Target, a nucleotidyltransferase domain protein from Actinomycetota: MYPAAAHPACVRYDTHMTSREAIRRLNRDRKKLRALHVLHIAVFGSTARDEATPHSDVDLLVEFEPGAPVGLFAYVRLLDHLADVMNSRIDLATPGALRPEMRDEIMAEAIRAF

Starting binder: NKILDELEKARKNKDAEGLQKVLNELIEYAQSTGLDKYSMVKRGIEVLRKMYGDPENIDIEEFASELKEFYDYLMKLQ

Here is the predicted structure of the unmutated complex.
């Protein structure tokens, strides 16, 4: 007689996004990100410091290919795509948009995926 | 169309508050027509509000250009 199997998979496990997992997901998606004009991408903020909670946004620093025509909707498409990849809310920054007083701190903590 | 005329007037006059009014009108249009249920529209609203919600330090030409992109996208969805 088969005993009924316990079903532990019904319990959701709340986990935070780690820097290691974020980097892994970005590298697995590298070809798609290249097609969206991404030259380099890095994680910073609470995720890079391993201080993220399940409700934290994932902070990403993106550098686009020189001369890429990135307007509003290219930016929105990248945000949508990264939110799907990370299964999380995404906050994007570019190096040129960083305030000079914050740039050194962000660049020092950033963990580059590619 | 009235929204495009307002956009061009605000751009020419370097009127950051005028551009913010255009943004609000486009958001209200998207909401009233149900277009704001599409993810690209939701994300566009989110980006525009975050980048241009504070009238200080607004790049007029950039804001106007992105409002025009948003307008064109909404019209394409109809």
């Amino acid at each position: 007689m088969y005993p009924a199997a316990a079903h532990p998979a019904c319990v959701r496990y709340d986990t935070h996004m780690t820097s290691r997992e974020a980097i892994r997901r970005l590298n697995r998606d590298r070809k798609k990100l290249r097609a969206l004009h991404v030259l380099h991408i890095a994680v910073f903020g609470s995720t890079a410091r391993d201080e993220a909670t399940p409700h934290s946004d994932v902070d990403l620093l993106v550098e686009f290919e020189p001369g890429a025509p990135v307007g509003l909707f290219a930016y929105v498409r990248l945000l949508d795509h990264l939110a799907d990849v990370m299964n999380s809310r995404i906050d994007l920054a570019t190096p040129g948009a960083l305030r000079p007083e914050m740039r050194d701190e962000i660049m020092a903590e950033a963990i580059r995926a590619f | 169309n009235k929204i495009l005329d307002e956009l061009e007037k605000a751009r020419k006059n370097k009127d950051a508050e005028g551009l913010q009014k255009v943004l609000n009108e486009l958001i209200e249009y998207a909401q009233s027509t149900g277009l704001d249920k599409y993810s690209m529209v939701k994300r566009g609203i989110e980006v525009l509000r975050k980048m241009y919600g504070d009238p200080e330090n607004i790049d007029i030409e950039e804001f106007a250009s992105e409002l025009k992109e948003f307008y064109d996208y909404l019209m394409k969805l109809q």

The site centres on a target helix whose L72, F73, Y75 and V76 form a hydrophobic patch, with the acidic D80 farther along and D91 on a nearby strand. The binder meets it with helices 3 and 4. All structures and binding outcomes here are computed predictions, not measurements. Each candidate is compared with the parent, the best design so far.

## Candidate 1

Problem: Binder M40, in helix 3, rests on target F73, V76 and R77. By your best estimate, does M40→R strengthen, weaken or preserve binding?

Solution: It weakens predicted binding, so M40 stays. No reliable pose emerges. Arginine probably suits neither the hydrophobic surface nor the positive charge of target R77.

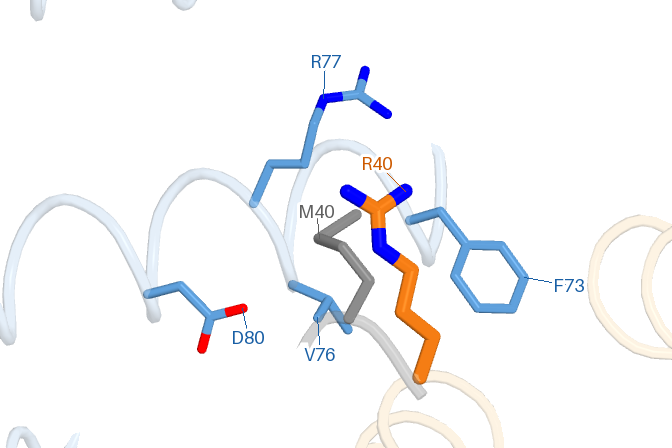
M40→R near target F73, V76, R77 and D80, with the old side chain gray, the new one orange and target residues blue. In every panel, a dashed line is a polar contact in that particular model; some don't hold up in repeat predictions, and the text doesn't count them.

## Candidate 2

Problem: Binder G44, in helix 3, only grazes target V76. Does the G44→A variant gain or lose affinity?

Solution: It gains a great deal of predicted affinity and becomes the parent. A44 contacts target L72 and F73. Its methyl group likely fills a small gap, and alanine also favors a helix more than glycine does.

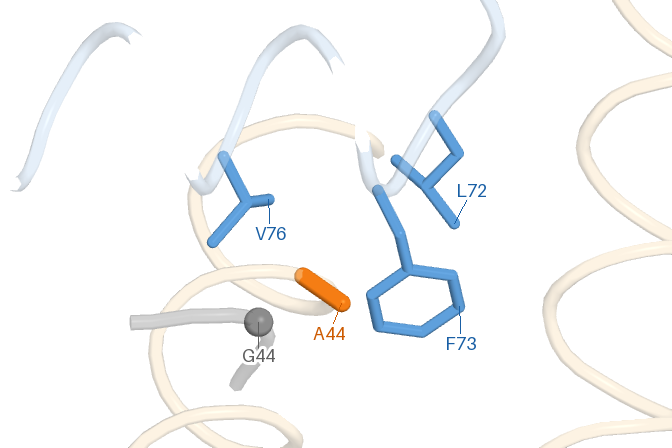
G44→A with target L72, F73 and V76.

## Candidate 3

Problem: Binder R43 lies against target V76 and forms a salt bridge with target D80. Is R43→K an upgrade?

Solution: Yes, a predicted upgrade, and it is carried forward. Lysine keeps the same packing and salt bridge, so the contacts do not explain the gain.

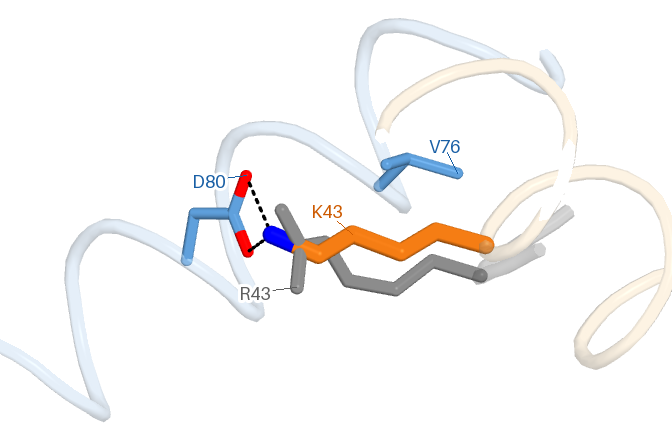
R43→K with target V76 and D80.

## Candidate 4

Problem: Binder A44 sits against target L72 and F73. Would you expect A44→L to strengthen, weaken or preserve binding?

Solution: It weakens binding greatly, by this estimate, and A44 stays. The model cannot place the variant with confidence. A gap that accepts a methyl group is probably too tight for leucine.

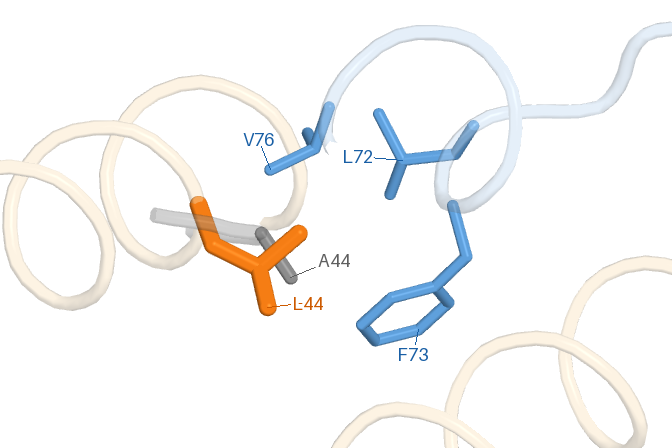
A44→L with target L72, F73 and V76.

## Candidate 5

Problem: Binder E69, in helix 4, touches target G71, L72 and F73 and hydrogen-bonds to the backbone of the last two. Does E69→K gain or lose affinity?

Solution: It loses much predicted affinity and is discarded. No dependable pose is found. Glutamate likely accepts hydrogen bonds from exposed backbone NH groups at the start of the target helix, which lysine's side chain cannot do.

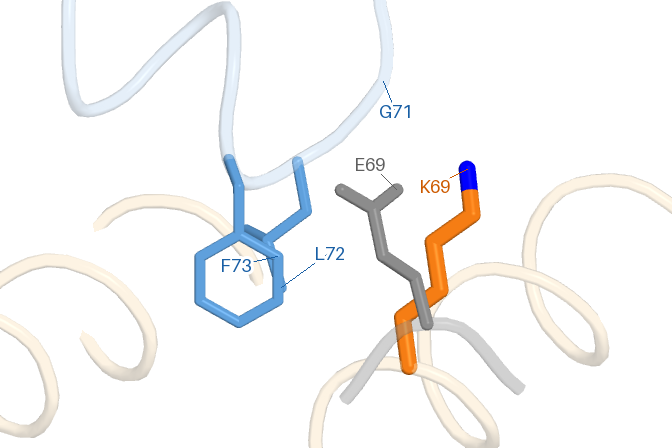
E69→K with target G71, L72 and F73.

## Candidate 6

Problem: Binder V47, in helix 3, nestles among target L72, Y75 and V76. Is V47→Y an upgrade?

Solution: No, a large predicted downgrade, so V47 remains. The pose becomes uncertain, perhaps because the ring is too bulky for this enclosed spot.

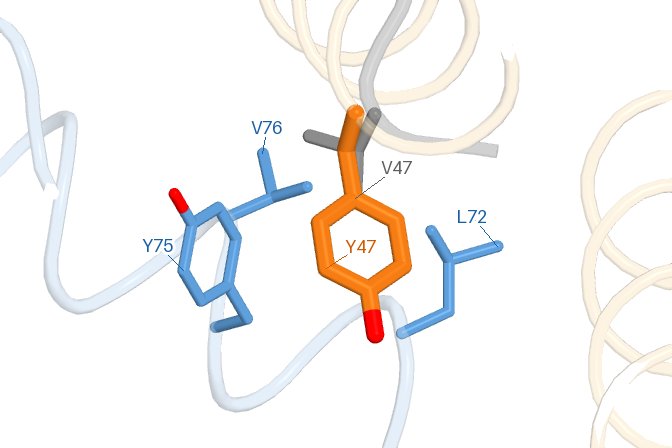
V47→Y with target L72, Y75 and V76.

## Candidate 7

Problem: In the parent, binder M40 covers target F73 and V76. What is your estimate for M40→K: stronger, weaker or unchanged binding?

Solution: Weaker, by this estimate, and methionine stays. K40 merely brushes target F73. Together with the arginine result, this suggests that the position prefers a nonpolar side chain to a positive one.

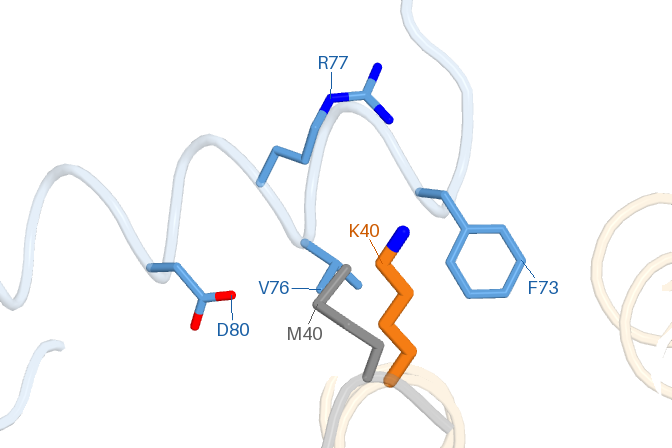
M40→K with target F73, V76, R77 and D80.

## Candidate 8

Problem: Binder E56, in a loop, has no lasting target contact, while E66, in helix 4, touches target L72. Does E56→Y/E66→W gain or lose affinity?

Solution: It gains predicted affinity, and both mutations enter the parent. Y56 reaches target P100. W66 lies against target G71, L72 and Y75 and hydrogen-bonds to the backbone of target V70. Binder M51 also picks up target A97. The rings plausibly bury more surface, but this comparison cannot divide the credit.

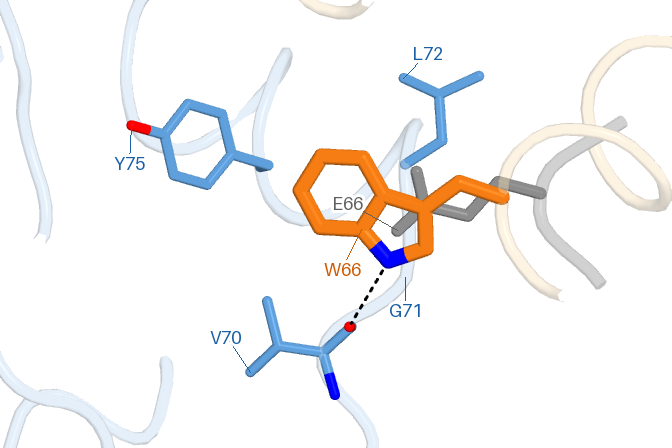
E66→W with target V70, G71, L72 and Y75.

## Candidate 9

Problem: Binder W66 spans target G71, L72 and Y75, with a hydrogen bond to the V70 backbone. Is W66→S an upgrade?

Solution: No, a predicted downgrade, so W66 is kept. Serine hardly reaches target L72. Binder A44 also loses target L72, and M51 loses target A97. The broad indole ring seems to provide coverage that a small side chain cannot.

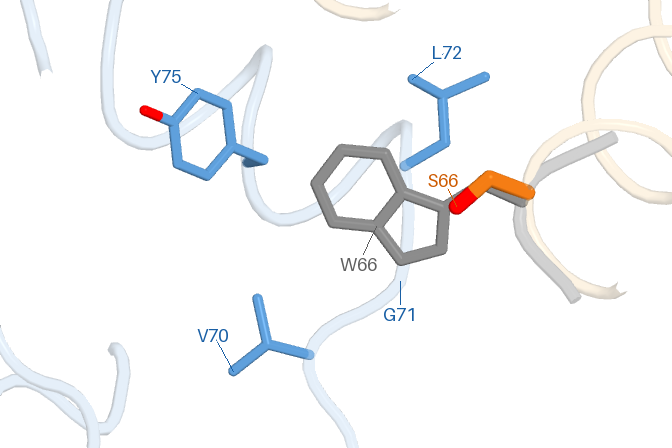
W66→S with target V70, G71, L72 and Y75.

## Candidate 10

Problem: Binder P55, in the loop, makes no consistent contact with the target. Would you expect P55→E to strengthen, weaken or preserve binding?

Solution: It strengthens predicted binding and gives a new parent. E55 lands near target D91, a like-charge pairing that should be unfavorable. However, binder Y56 now packs against and hydrogen-bonds to D91, and the backbone of binder G53 bonds to target R99. Binder M51 loses target A97, while W66 and E69 lose their hydrogen bonds to target V70 and F73, respectively. The gain may come from a repositioned loop.

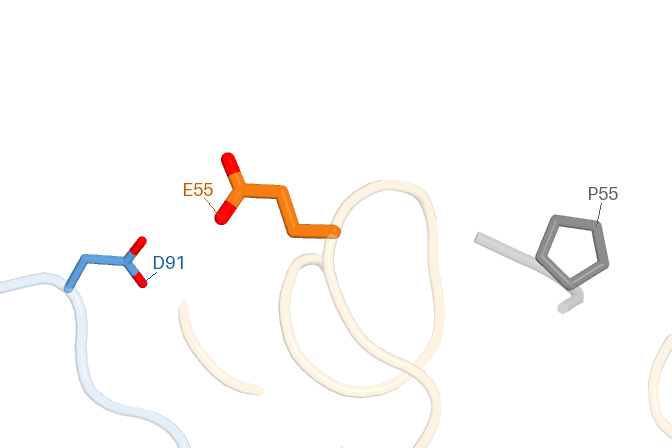
P55→E near target D91, with the old binder laid onto the new pose.

## Candidate 11

Problem: Binder E55 sits close to the like charge of target D91. Does E55→A gain or lose affinity?

Solution: It loses predicted affinity, so E55 stays. A55 makes no lasting contact. The hydrogen bonds from binder G53 to target R99 and binder Y56 to target D91 vanish, M51 leaves target Y75, and Y56 returns to target P100. Simply removing proline thus seems insufficient. Glutamate may favor the loop's arrangement, though its own contacts do not show how.

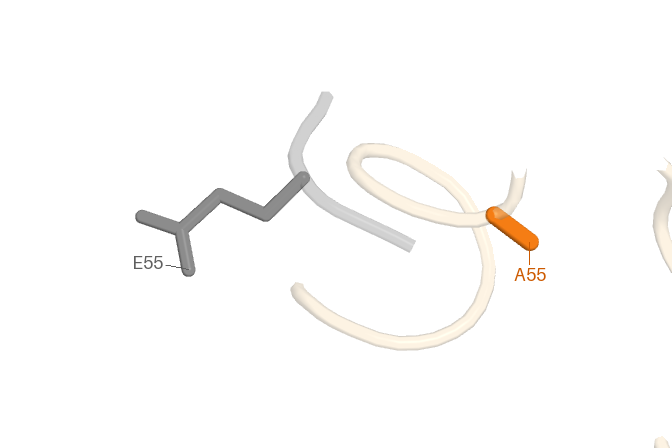
E55→A, with the old binder laid onto the new pose and no target residue close enough to draw.

## Candidate 12

Problem: Binder V47 is still framed by target L72, Y75 and V76. Is V47→T an upgrade?

Solution: No, more of a predicted sidegrade, and the parent keeps valine. Threonine touches the same residues. It shares valine's size and branching, so, given the tyrosine result, shape seems to matter more here than strict hydrophobicity.

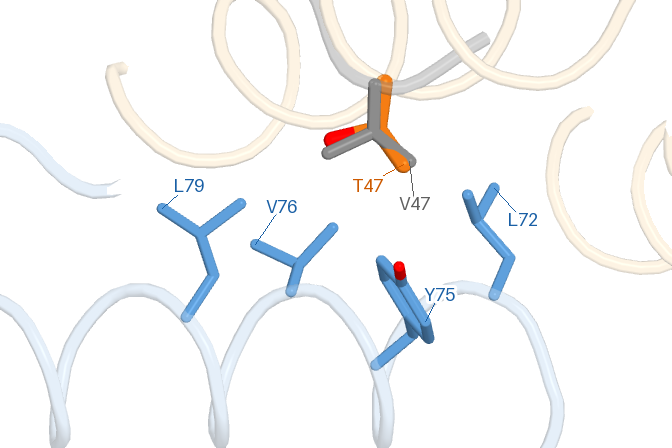
V47→T with target L72, Y75, V76 and L79.

## Candidate 13

Problem: Binder Y56 hydrogen-bonds to target D91 and lies against D91, A93, A97 and L98. By your estimate, does Y56→T strengthen, weaken or preserve binding?

Solution: It weakens predicted binding, and Y56 is retained. T56 holds no steady contact. Binder G53 and N57 lose their backbone hydrogen bonds to target R99 and A97, although E69 regains its bond to target F73. Threonine has a hydroxyl but probably lacks the reach and surface to anchor the loop.

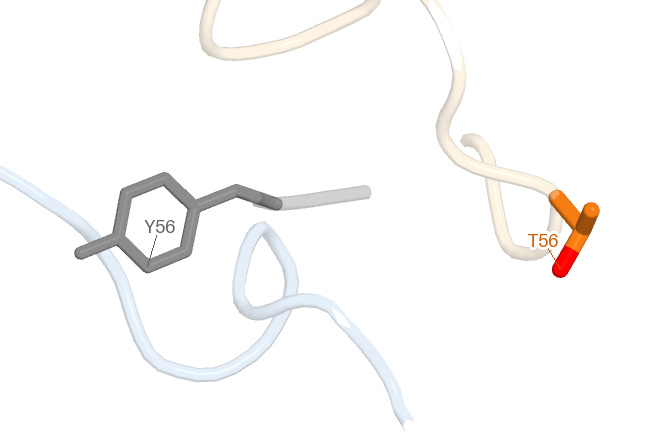
Y56→T, with the old binder laid onto the new pose and no target residue close enough to draw.

## Candidate 14

Problem: Binder I58, also in the loop, leans on target A97. Does I58→V gain or lose affinity?

Solution: It loses predicted affinity, so isoleucine stays. Valine no longer holds the contact, and the hydrogen bonds from binder G53 and Y56 disappear. Binder M51 now meets target A97, and binder D54 forms a salt bridge with target R99, evidently without compensating. One extra carbon may help seat the whole loop.

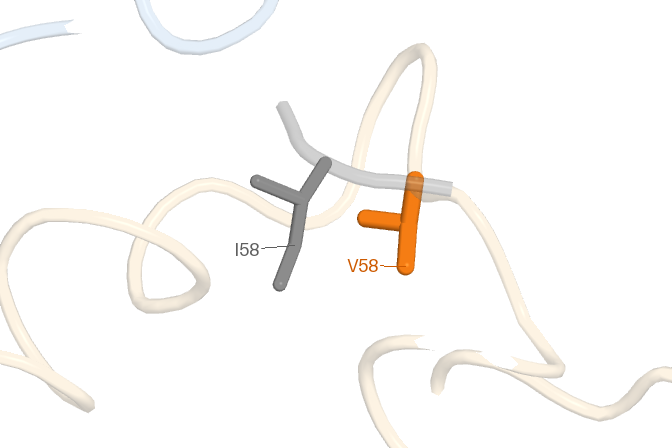
I58→V, with the old binder laid onto the new pose and no target residue close enough to draw.

## Candidate 15

Problem: Binder E69 touches target G71, L72 and F73 and bonds to the L72 backbone. Its neighbor F70 contacts target L72. Is E69→Y/F70→W an upgrade?

Solution: No, a large predicted downgrade, and neither mutation is kept. Y69 touches only target F73, without the hydrogen bond, while W70 meets target L72 and F73. Binder G53 and I58 lose their holds on target R99 and A97. The missing carboxylate, the added bulk or both could be responsible.

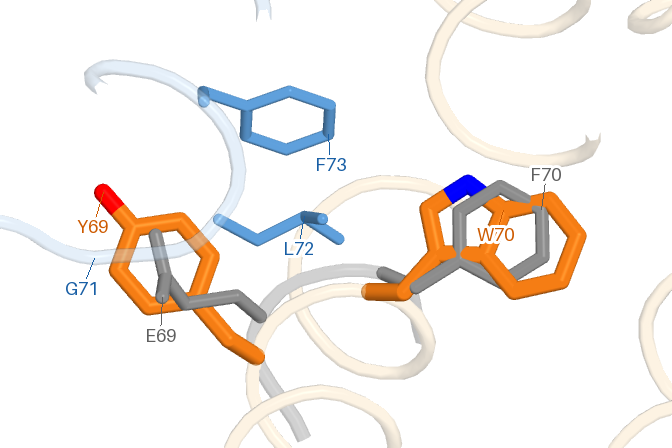
E69→Y/F70→W with target G71, L72 and F73.

## Candidate 16

Problem: Binder F70, in helix 4, presses on target L72. Would you expect F70→Q to strengthen, weaken or preserve binding?

Solution: It weakens binding greatly, by this estimate, and F70 stays. No trustworthy pose results. A polar amide likely covers leucine poorly and may also loosen the packing between the binder's helices.

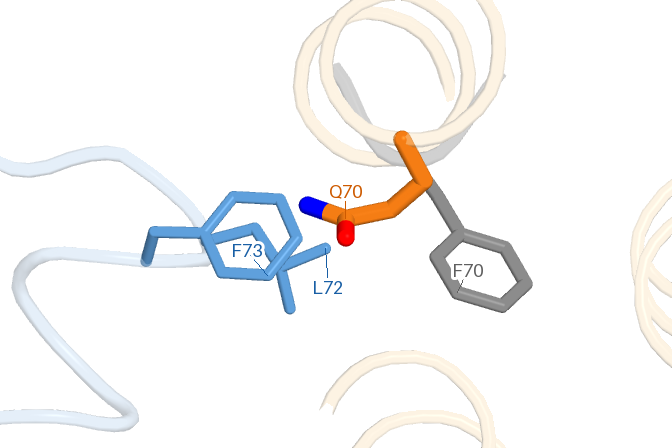
F70→Q with target L72 and F73, the variant laid onto the earlier design's pose.

## The resulting design

The best design is candidate 10, which carries R43→K/G44→A/P55→E/E56→Y/E66→W. Its modelled interface is confident, and its predicted binding is far better than the starting binder's.

Final binder: NKILDELEKARKNKDAEGLQKVLNELIEYAQSTGLDKYSMVKKAIEVLRKMYGDEYNIDIEEFASWLKEFYDYLMKLQ

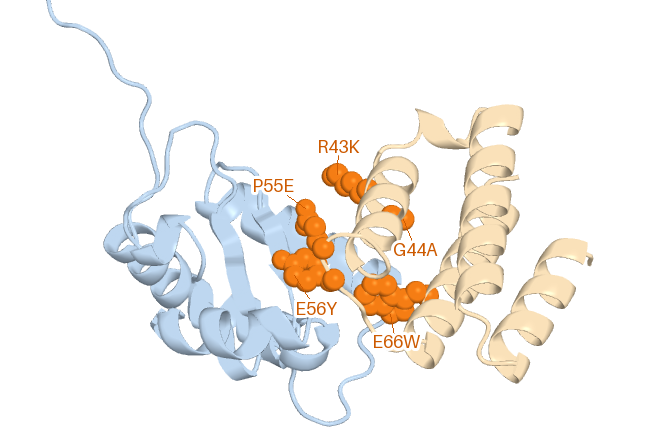
The whole final complex, target pale blue and binder pale orange, with side chains that differ from the start as orange spheres.

## What the target wants

The predictions favor close, mostly nonpolar coverage of target L72, F73, Y75 and V76. On the binder, that means methionine at 40, a small alanine at 44, valine or the similarly shaped threonine at 47, tryptophan at 66 and phenylalanine at 70. Around this core, they favor binder K43 paired with target D80 and binder E69 accepting a hydrogen bond from the target backbone. Binder K50 also pairs with target D91, though it is never varied.

In the binder's loop, the predictions favor Y56 reaching target D91 and its neighbors, I58 against target A97, and glutamate at 55 despite the nearby like charge. They disfavor positive charge at binder positions 40 and 69, bulk at 44 and 47, glutamine at 70, the paired Y69 and W70, and smaller side chains at 55, 56, 58 and 66.